# Antibody Fv design against a Porphyromonas somerae glycosyltransferase

The antibody covered a short helix, a neighbouring strand and the adjoining loops of a glycosyltransferase family 2 protein from Porphyromonas somerae, whose sequence here may represent one domain. All structures and binding outcomes were computed, and none was measured.

Target sequence: MVKSTNRMNTTKLLSIIIPAYNVAPYIGKCLDSCLNQDIPHEHYEIIVVDDGSKDDTALVVKQYCNEYPNISYHYQETVAHSSLGVLV

Starting Fv: VH: QVQLVQSGAEVKKPGASVKVSCKASGYDFTSYFMQWVRQAPGQGLEWMGEIFPSSVGGEYTENFKDRVTMTRDTSTSTVYMELSSLRSEDTAVYYCAREYVTPNLYAYFDVWGQGTLVTVSS VL: DIQMTQSPSSLSASVGDRVTITCGASENINNKLNWYQQKPGKAPKLLIYGASNLADGVPSRFSGSGSGTDFTLTISSLQPEDFATYYCQNYDTYPRTFGQGTKVEIK

Folding the sequences together gives this model.
């Protein structure tokens, strides 16, 4: 019996983490390079972490997310304080 | 066909929480940001925040950041918006909407859910 | 936050009238402005994106113009189905913000 074959869930072998801040002119080229791997896209992921960009960085990355399921985007504005369990 | 179907209307008391669901179909759920917009009776549209369904975090407006949590369940293609410490002024229709970004970097909410009325009354 | 101010808040018009709605941003939004139409009991519908681009399936009587902080939605010849509330939306930076809306009613 053949079940869901075109979109098999697979274990990611690699995570590429890209910190980003005001890099709209460059991030597309960076993502193109990350996508051009000898590994099927379902076996790795590309995670863009935006540190509060004010230019078109978010729009560029979102456009890639629309086209490439293995790209994700995380926005963070400011890390005011980190809490490590003991400091509620 | 791309579709967003929201959970049904809710009646809540002040201080309670509400969790509204938005089920997506007809597209790759994890490739598009999901937006939440509310509209109080007779009032305009207010953006609450967004979530990228492949992540656990979201971007929220200052007015909601202490009371809103957006989550998702990728196995059911569903996004959730939970609003806590409800007040009477939270009475509104709550919409989910998909954001589309064009190759030329235009961005807009191209598909909307039907809306969920949340009534907060004592 | 970028505030979006629409004018007027409401207007009455007859079929065939030319209708103009303005939207002012509190700072330059680099033409990253959308217009939505909403009919009672319905979700909003995209009309214009990026200040001046007509969305697919939207009649050509709708047009958008402006730049910087001053934007205009024009309906060249109002039709019965155009009686609705219109919202502008900023998408330049976070948070996304909407104008307060302009209700177009039958005169």
């Amino acid at each position: 019996m053949v079940k869901s074959t075109n979109r098999m869930n697979t274990t990611k072998l690699l995570s590429i983490i890209i910190p980003a801040y005001n890099v709209a002119p460059y991030i597309g080229k960076c993502l193109d390079s990350c996508l051009n791997q000898d590994i099927p896209h379902e076996h790795y992921e590309i995670i863009v972490v935006d540190d509060g960009s004010k230019d078109d960085t978010a729009l560029v990355v979102k456009q890639y997310c629309n086209e490439y399921p293995n790209i994700s985007y995380h926005y963070q504005e400011t890390v005011a304080h980190s809490s490590l369990g003991v400091l509620v | 066909q791309v579709q967003l179907v929201q959970s049904g209307a809710e009646v809540k008391k002040p201080g309670a929480s509400v969790k509204v669901s938005c089920k997506a179909s007809g597209y790759d759920f994890t490739s598009y940001f999901m937006q939440w917009v509310r509209q109080a009776p007779g009032q305009g549209l207010e953006w609450m925040g967004e979530i990228f369904p492949s992540s656990v975090g979201g971007e929220y407006t200052e007015n909601f950041k202490d009371r809103v949590t957006m989550t998702r369940d990728t196995s059911t293609s569903t996004v959730y918006m939970e609003l806590s410490s409800l007040r009477s002024e939270d009475t509104a229709v709550y919409y989910c909407a998909r954001e589309y970004v064009t190759p030329n970097l235009y961005a807009y909410f191209d598909v909307w859910g039907q809306g969920t009325l949340v009534t907060v009354s004592s | 936050d970028i505030q979006m101010t629409q004018s007027p808040s409401s207007l009455s018009a007859s079929v065939g009238d030319r209708v103009t709605i303005t939207c002012g941003a509190s700072e330059n939004i680099n033409n990253k402005l959308n217009w939505y139409q909403q009919k009672p009991g319905k979700a909003p519908k995209l009309l214009i994106y990026g200040a001046s681009n007509l969305a697919d399936g939207v009649p050509s009587r709708f047009s958008g113009s402006g730049s910087g902080t001053d934007f205009t939605l024009t309906i060249s010849s109002l039709q019965p189905e155009d009686f609705a509330t219109y919202y502008c939306q900023n998408y330049d930076t976070y948070p996304r913000t909407f104008g307060q809306g302009t209700k177009v009613e039958i005169k």

Numbering is sequential along each chain. Antibody residues are labelled heavy or light, and unlabelled residues are the target's. Each mutant was built on and compared with the baseline, the best design up to that point.

Mutant 1 had aspartate in place of heavy Tyr32, serine in place of heavy Glu50 and phenylalanine in place of light Tyr94. These had, respectively, rested on Asn66, formed a salt bridge with Lys62, and hydrogen-bonded to Lys62 while touching Tyr75. Predicted binding was greatly reduced. No reliable pose emerged, possibly because Lys62 lost polar partners.

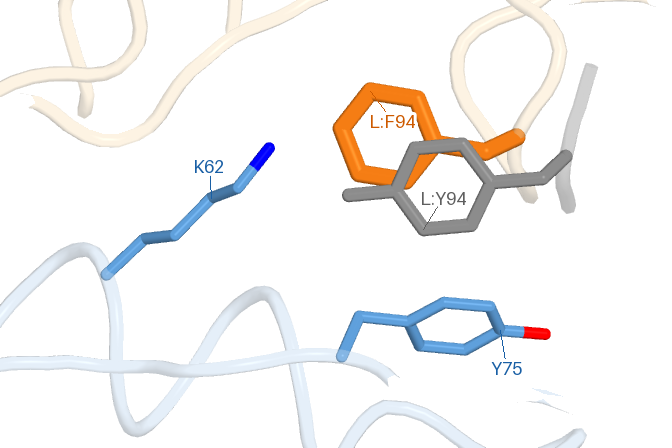
Phenylalanine in place of light Tyr94, overlaid on the baseline pose near Lys62 and Tyr75, with the old side chain gray, the new orange and target residues blue. Each close-up shows one of several predicted models, with close polar atoms joined by dashes; the text counts only contacts that most of the models share.

Mutant 2 put glutamine in place of heavy Ser31, which hydrogen-bonded to Asn66, and isoleucine in place of heavy Val101, which lay against Lys62 and Gln63. Predicted binding was essentially unchanged, and the baseline stayed. The glutamine reached Pro69 and heavy CDR3 gained backbone hydrogen bonds to Gln63, but the isoleucine lost valine's backbone bond to Asn66, perhaps cancelling the gains.

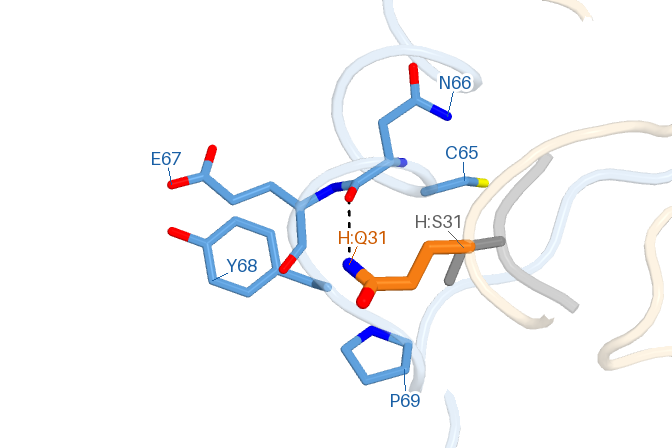
Glutamine in place of heavy Ser31, near Asn66 and Pro69.

Mutant 3 carried histidine in place of heavy Phe52, which covered Cys65 and Ser72, and asparagine in place of heavy Tyr100, which grazed Asn66. It performed much like the baseline in silico and was not kept. Histidine retained only Ser72, a loss possibly offset by a new hydrogen bond from heavy Ser54 to the Pro69 backbone.

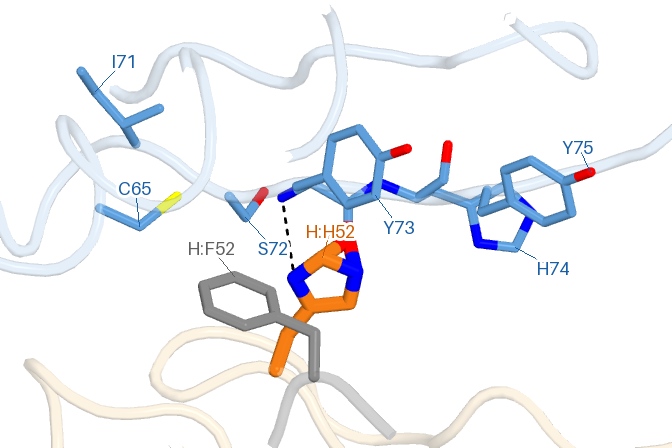
Histidine in place of heavy Phe52, near Cys65 and Ser72.

Mutant 4 had lysine in place of heavy Glu99, a salt-bridge partner of Lys62, and alanine in place of heavy Thr102, which brushed Gln63. The pair was predicted to destabilize the complex severely. The Fv could not be placed with confidence, plausibly because the new lysine repelled Lys62.

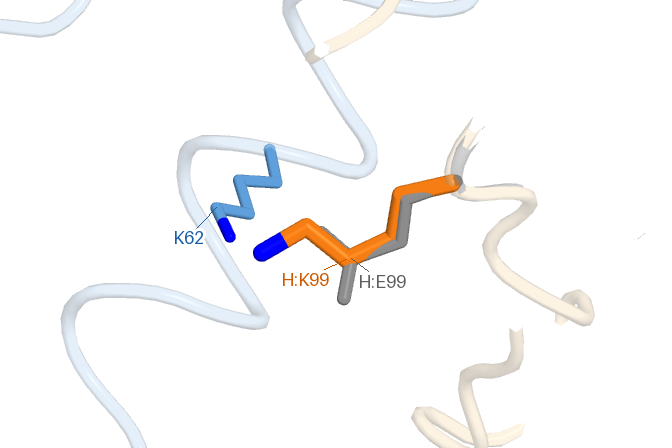
Lysine in place of heavy Glu99, overlaid on the baseline pose beside Lys62.

Mutant 5 used asparagine in place of heavy Phe33, which lay against Lys62 and Tyr73, and tryptophan in place of light Lys32, which paired with Asp56 and touched Leu59. The modelled interaction got far weaker. No dependable pose remained, and losing either the aromatic packing or the salt bridge could have been responsible.

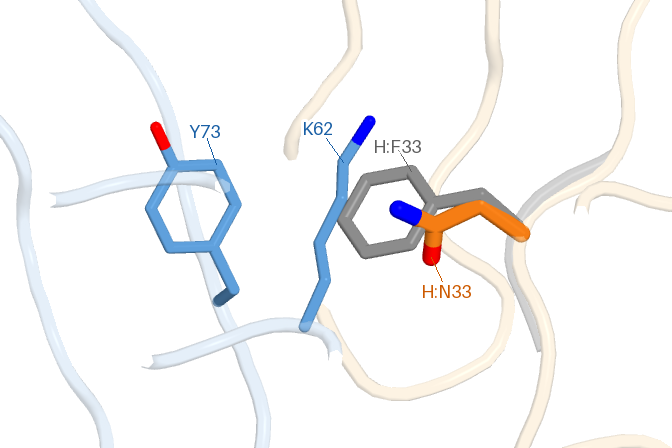
Asparagine in place of heavy Phe33, overlaid on the baseline pose with Lys62 and Tyr73.

Mutant 6 had lysine in place of heavy Pro103, which skimmed Gln63, and isoleucine in place of light Tyr94, the partner of Lys62 and Tyr75. Predicted binding was improved, and this became the baseline. The lysine formed a salt bridge with Glu67, while the isoleucine made no lasting contact. The new charge pair probably outweighed the lost tyrosine contacts.

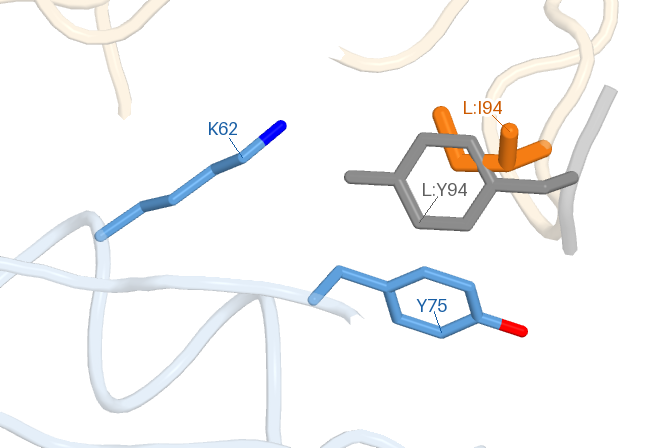
Isoleucine in place of light Tyr94, with Lys62 and Tyr75.

Mutant 7 combined serine in place of heavy Glu59, glycine in place of heavy Tyr100 and asparagine in place of heavy Lys103. The old residues had, in turn, touched Tyr75, grazed Asn66 and paired with Glu67. The combination was computed to be highly unfavorable. Its pose was uncertain, perhaps because the salt bridge was removed and glycine loosened the loop.

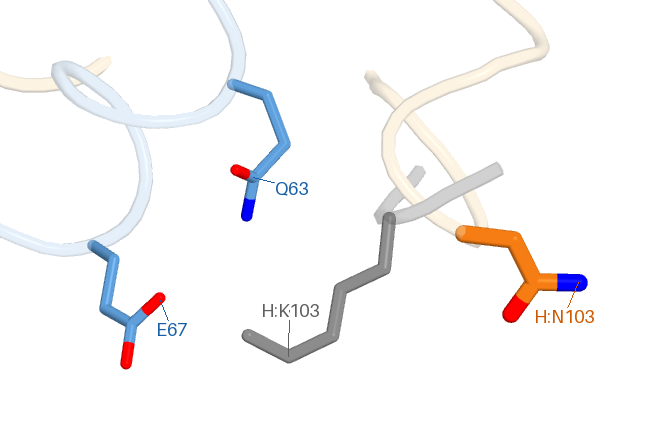
Asparagine in place of heavy Lys103, overlaid on the baseline pose near Gln63 and Glu67.

Mutant 8 put arginine in place of heavy Ser31, whose backbone bonded to Asn66, and lysine in place of heavy Pro53, which had no stable contact. These were predicted to stabilize the complex, and both entered the baseline. Arginine added a bond to the Asn66 backbone and packed against Asn66 and Pro69. Lysine bonded to the Pro69 and Ile71 backbones and lay on Ser72. Long hydrogen-bond donors apparently suited the exposed carbonyls after the helix.

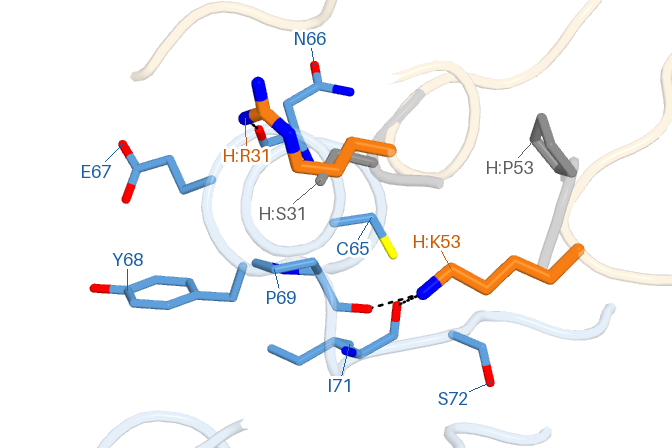
Arginine in place of heavy Ser31 and lysine in place of heavy Pro53, near Asn66, Pro69, Ile71 and Ser72.

Mutant 9 had valine in place of heavy Tyr27, which made no regular contact, and tryptophan in place of heavy Tyr100, at the edge of Asn66. It underperformed in silico. Tryptophan packed onto Asn66, but heavy Arg31 and heavy Tyr32 lost contacts there, suggesting that the larger ring displaced them.

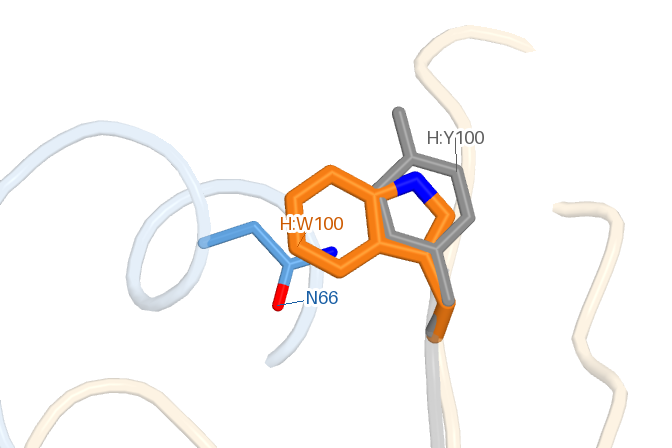
Tryptophan in place of heavy Tyr100, beside Asn66.

Mutant 10 carried glutamine in place of heavy Asp28, which brushed Pro69, and tyrosine in place of light Lys32, the partner of Asp56 and Leu59. Predicted binding was sharply reduced. As with tryptophan at this light-chain position, no trustworthy pose was found, pointing to the Asp56 salt bridge without isolating it.

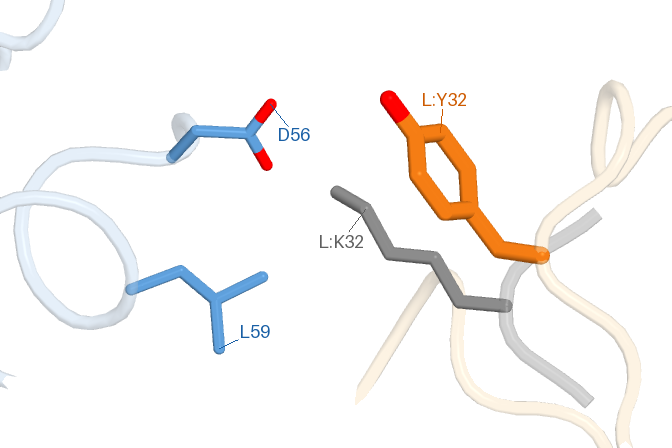
Tyrosine in place of light Lys32, with Asp56 and Leu59.

Mutant 11 had proline in place of heavy Glu99, phenylalanine in place of heavy Tyr100 and tyrosine in place of heavy Val101. The glutamate had paired with Lys62, the old tyrosine had grazed Asn66, and the valine had contacted Lys62, Gln63 and Asn66. The modelled interaction got much weaker. The new tyrosine spread from Leu59 to Asn66, but the salt bridge vanished and heavy Phe52 left Cys65 and Ser72. Broader packing seemingly could not compensate.

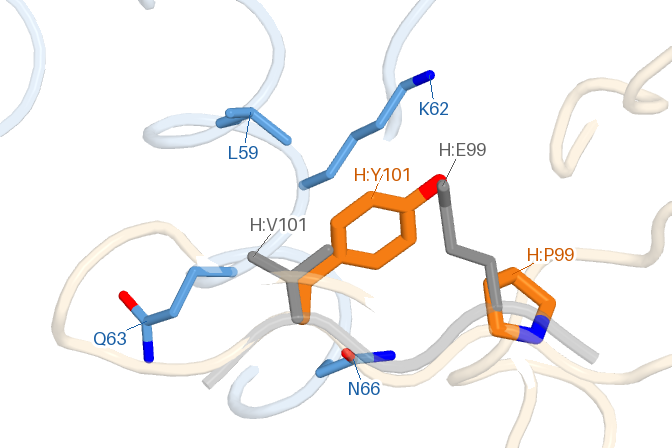
Tyrosine in place of heavy Val101 and proline in place of heavy Glu99, with Leu59, Lys62, Gln63 and Asn66.

Mutant 12 used isoleucine in place of heavy Gly26, glutamate in place of heavy Tyr32 and leucine in place of heavy Val56. Only the tyrosine had steadily touched the target, at Asn66. The set was computed to be unfavorable. None of the new residues made lasting contact, and heavy Arg31 lost its backbone bond to Asn66, so the ring may have helped seat this loop.

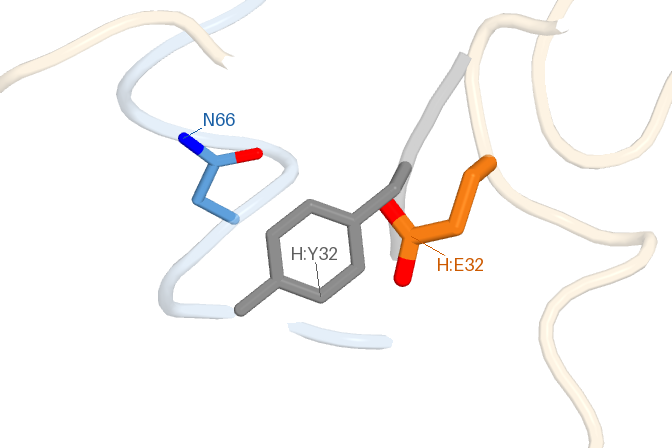
Glutamate in place of heavy Tyr32, near Asn66.

Mutant 13 put tryptophan in place of heavy Tyr32, on Asn66, and tyrosine in place of heavy Leu105, on Leu59 and Val60. It underperformed by a wide margin in silico. Both rings kept those contacts and the tyrosine reached Gln63, but heavy Arg31 lost its backbone bond to Asn66 and heavy Lys53 left Ser72. The added bulk may have shifted the fit.

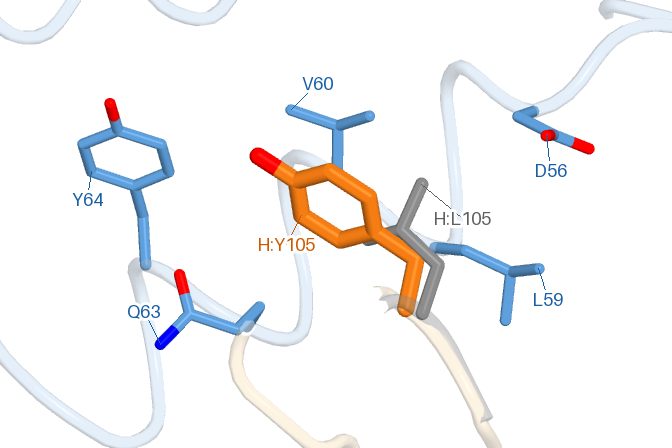
Tyrosine in place of heavy Leu105, near Leu59, Val60 and Gln63.

Mutant 14 had isoleucine in place of heavy Tyr100, which skimmed Asn66, with arginine in place of light Ile94 and serine in place of light Pro95, neither previously in steady contact. The modelled interaction got stronger, and all three joined the baseline. Arginine packed against Ala58 and Tyr75 and hydrogen-bonded to the latter, while light Thr93 reached Lys54. The other replacements added no direct contacts, making arginine's reach the likeliest explanation.

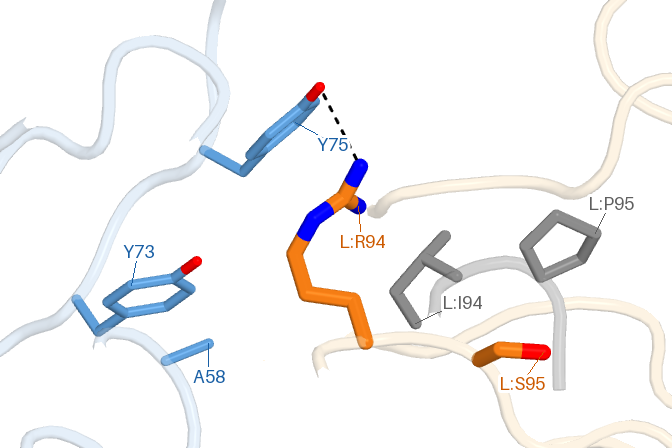
Arginine in place of light Ile94 and serine in place of light Pro95, near Ala58, Tyr73 and Tyr75.

Mutant 15 combined leucine in place of heavy Asp28, serine in place of heavy Thr30 and isoleucine in place of heavy Val101. The first two old residues had brushed Pro69, and the valine had contacted Leu59, Lys62, Gln63 and Asn66. Predicted binding was reduced. Isoleucine lost Leu59 and leucine left Pro69, small changes that did not clearly explain the result.

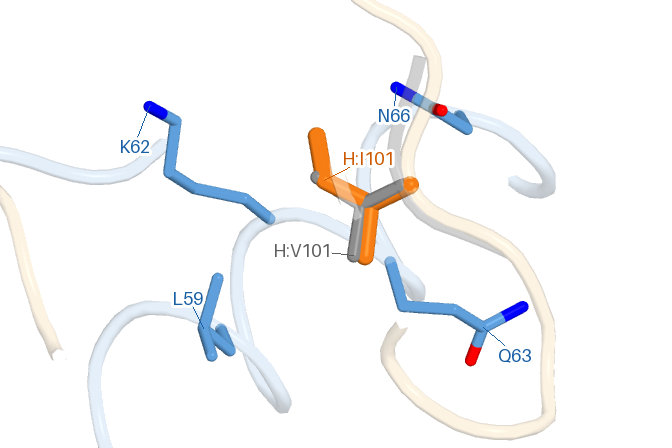
Isoleucine in place of heavy Val101, with Leu59, Lys62, Gln63 and Asn66.

Mutant 16 had glutamine in place of heavy Arg31, which held Asn66 and Pro69, and aspartate in place of light Arg94, which held Ala58 and Tyr75. The pair was predicted to destabilize the complex. Glutamine preserved most contacts, whereas aspartate only grazed Tyr75, so the short acidic side chain was the more probable cause.

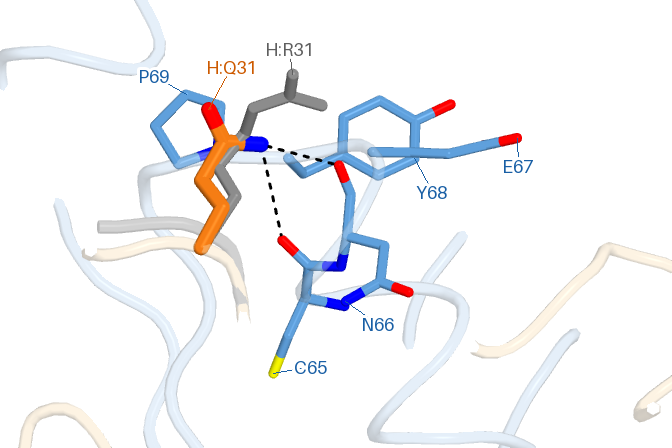
Glutamine in place of heavy Arg31, near Asn66 and Pro69.

Mutant 17 carried isoleucine in place of heavy Arg31, leucine in place of heavy Tyr32 and tyrosine in place of heavy Leu105. These positions had covered Asn66 and Pro69, Asn66 alone, and Leu59 and Val60, respectively. The modelled interaction got weaker. Their packing survived, but isoleucine made no bonds to the Asn66 backbone and heavy Phe52 slid toward His74 and Tyr75. Either change may have contributed.

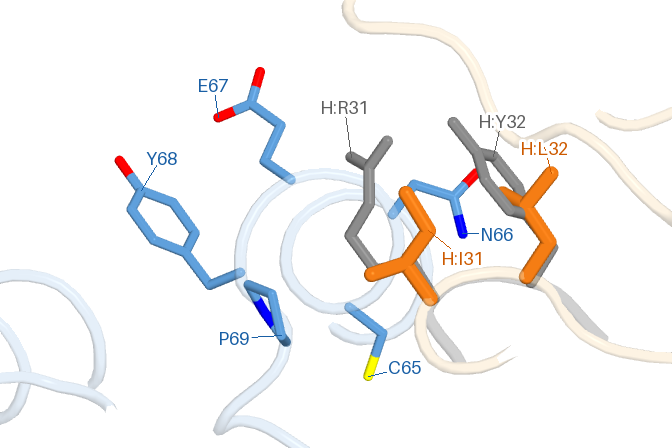
Isoleucine in place of heavy Arg31 and leucine in place of heavy Tyr32, near Asn66 and Pro69.

Mutant 14 was the best design overall and far outperformed the start in silico, with a confidently predicted interface. It carried the replacements heavy Arg31, heavy Lys53, heavy Ile100, heavy Lys103, light Arg94 and light Ser95.

Final Fv: VH: QVQLVQSGAEVKKPGASVKVSCKASGYDFTRYFMQWVRQAPGQGLEWMGEIFKSSVGGEYTENFKDRVTMTRDTSTSTVYMELSSLRSEDTAVYYCAREIVTKNLYAYFDVWGQGTLVTVSS VL: DIQMTQSPSSLSASVGDRVTITCGASENINNKLNWYQQKPGKAPKLLIYGASNLADGVPSRFSGSGSGTDFTLTISSLQPEDFATYYCQNYDTRSRTFGQGTKVEIK

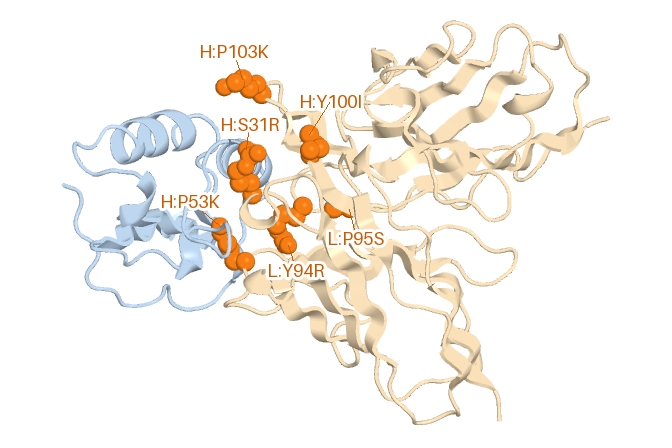
The final complex, with the target pale blue, the antibody pale orange and side chains differing from the start as orange spheres.

Replacements always came in groups, so individual preferences remained inferences. The predictions favored matching the target's charges, with heavy Glu50 and heavy Glu99 at Lys62, light Lys32 at Asp56 and heavy Lys103 at Glu67. They also favored long, basic hydrogen-bond donors: heavy Arg31 and heavy Lys53 along the backbone from Asn66 to Ile71, and light Arg94 at Tyr75.

Packing in the preferred models came from aromatic heavy Tyr32 on Asn66, heavy Phe33 on Lys62 and Tyr73, and heavy Phe52 on Cys65 and Ser72, with aliphatic heavy Val101 and heavy Leu105 against the helix. The predictions argued against removing salt bridges, placing acids at heavy 32 or light 94, and crowding the helix with larger rings, even where those rings added contacts.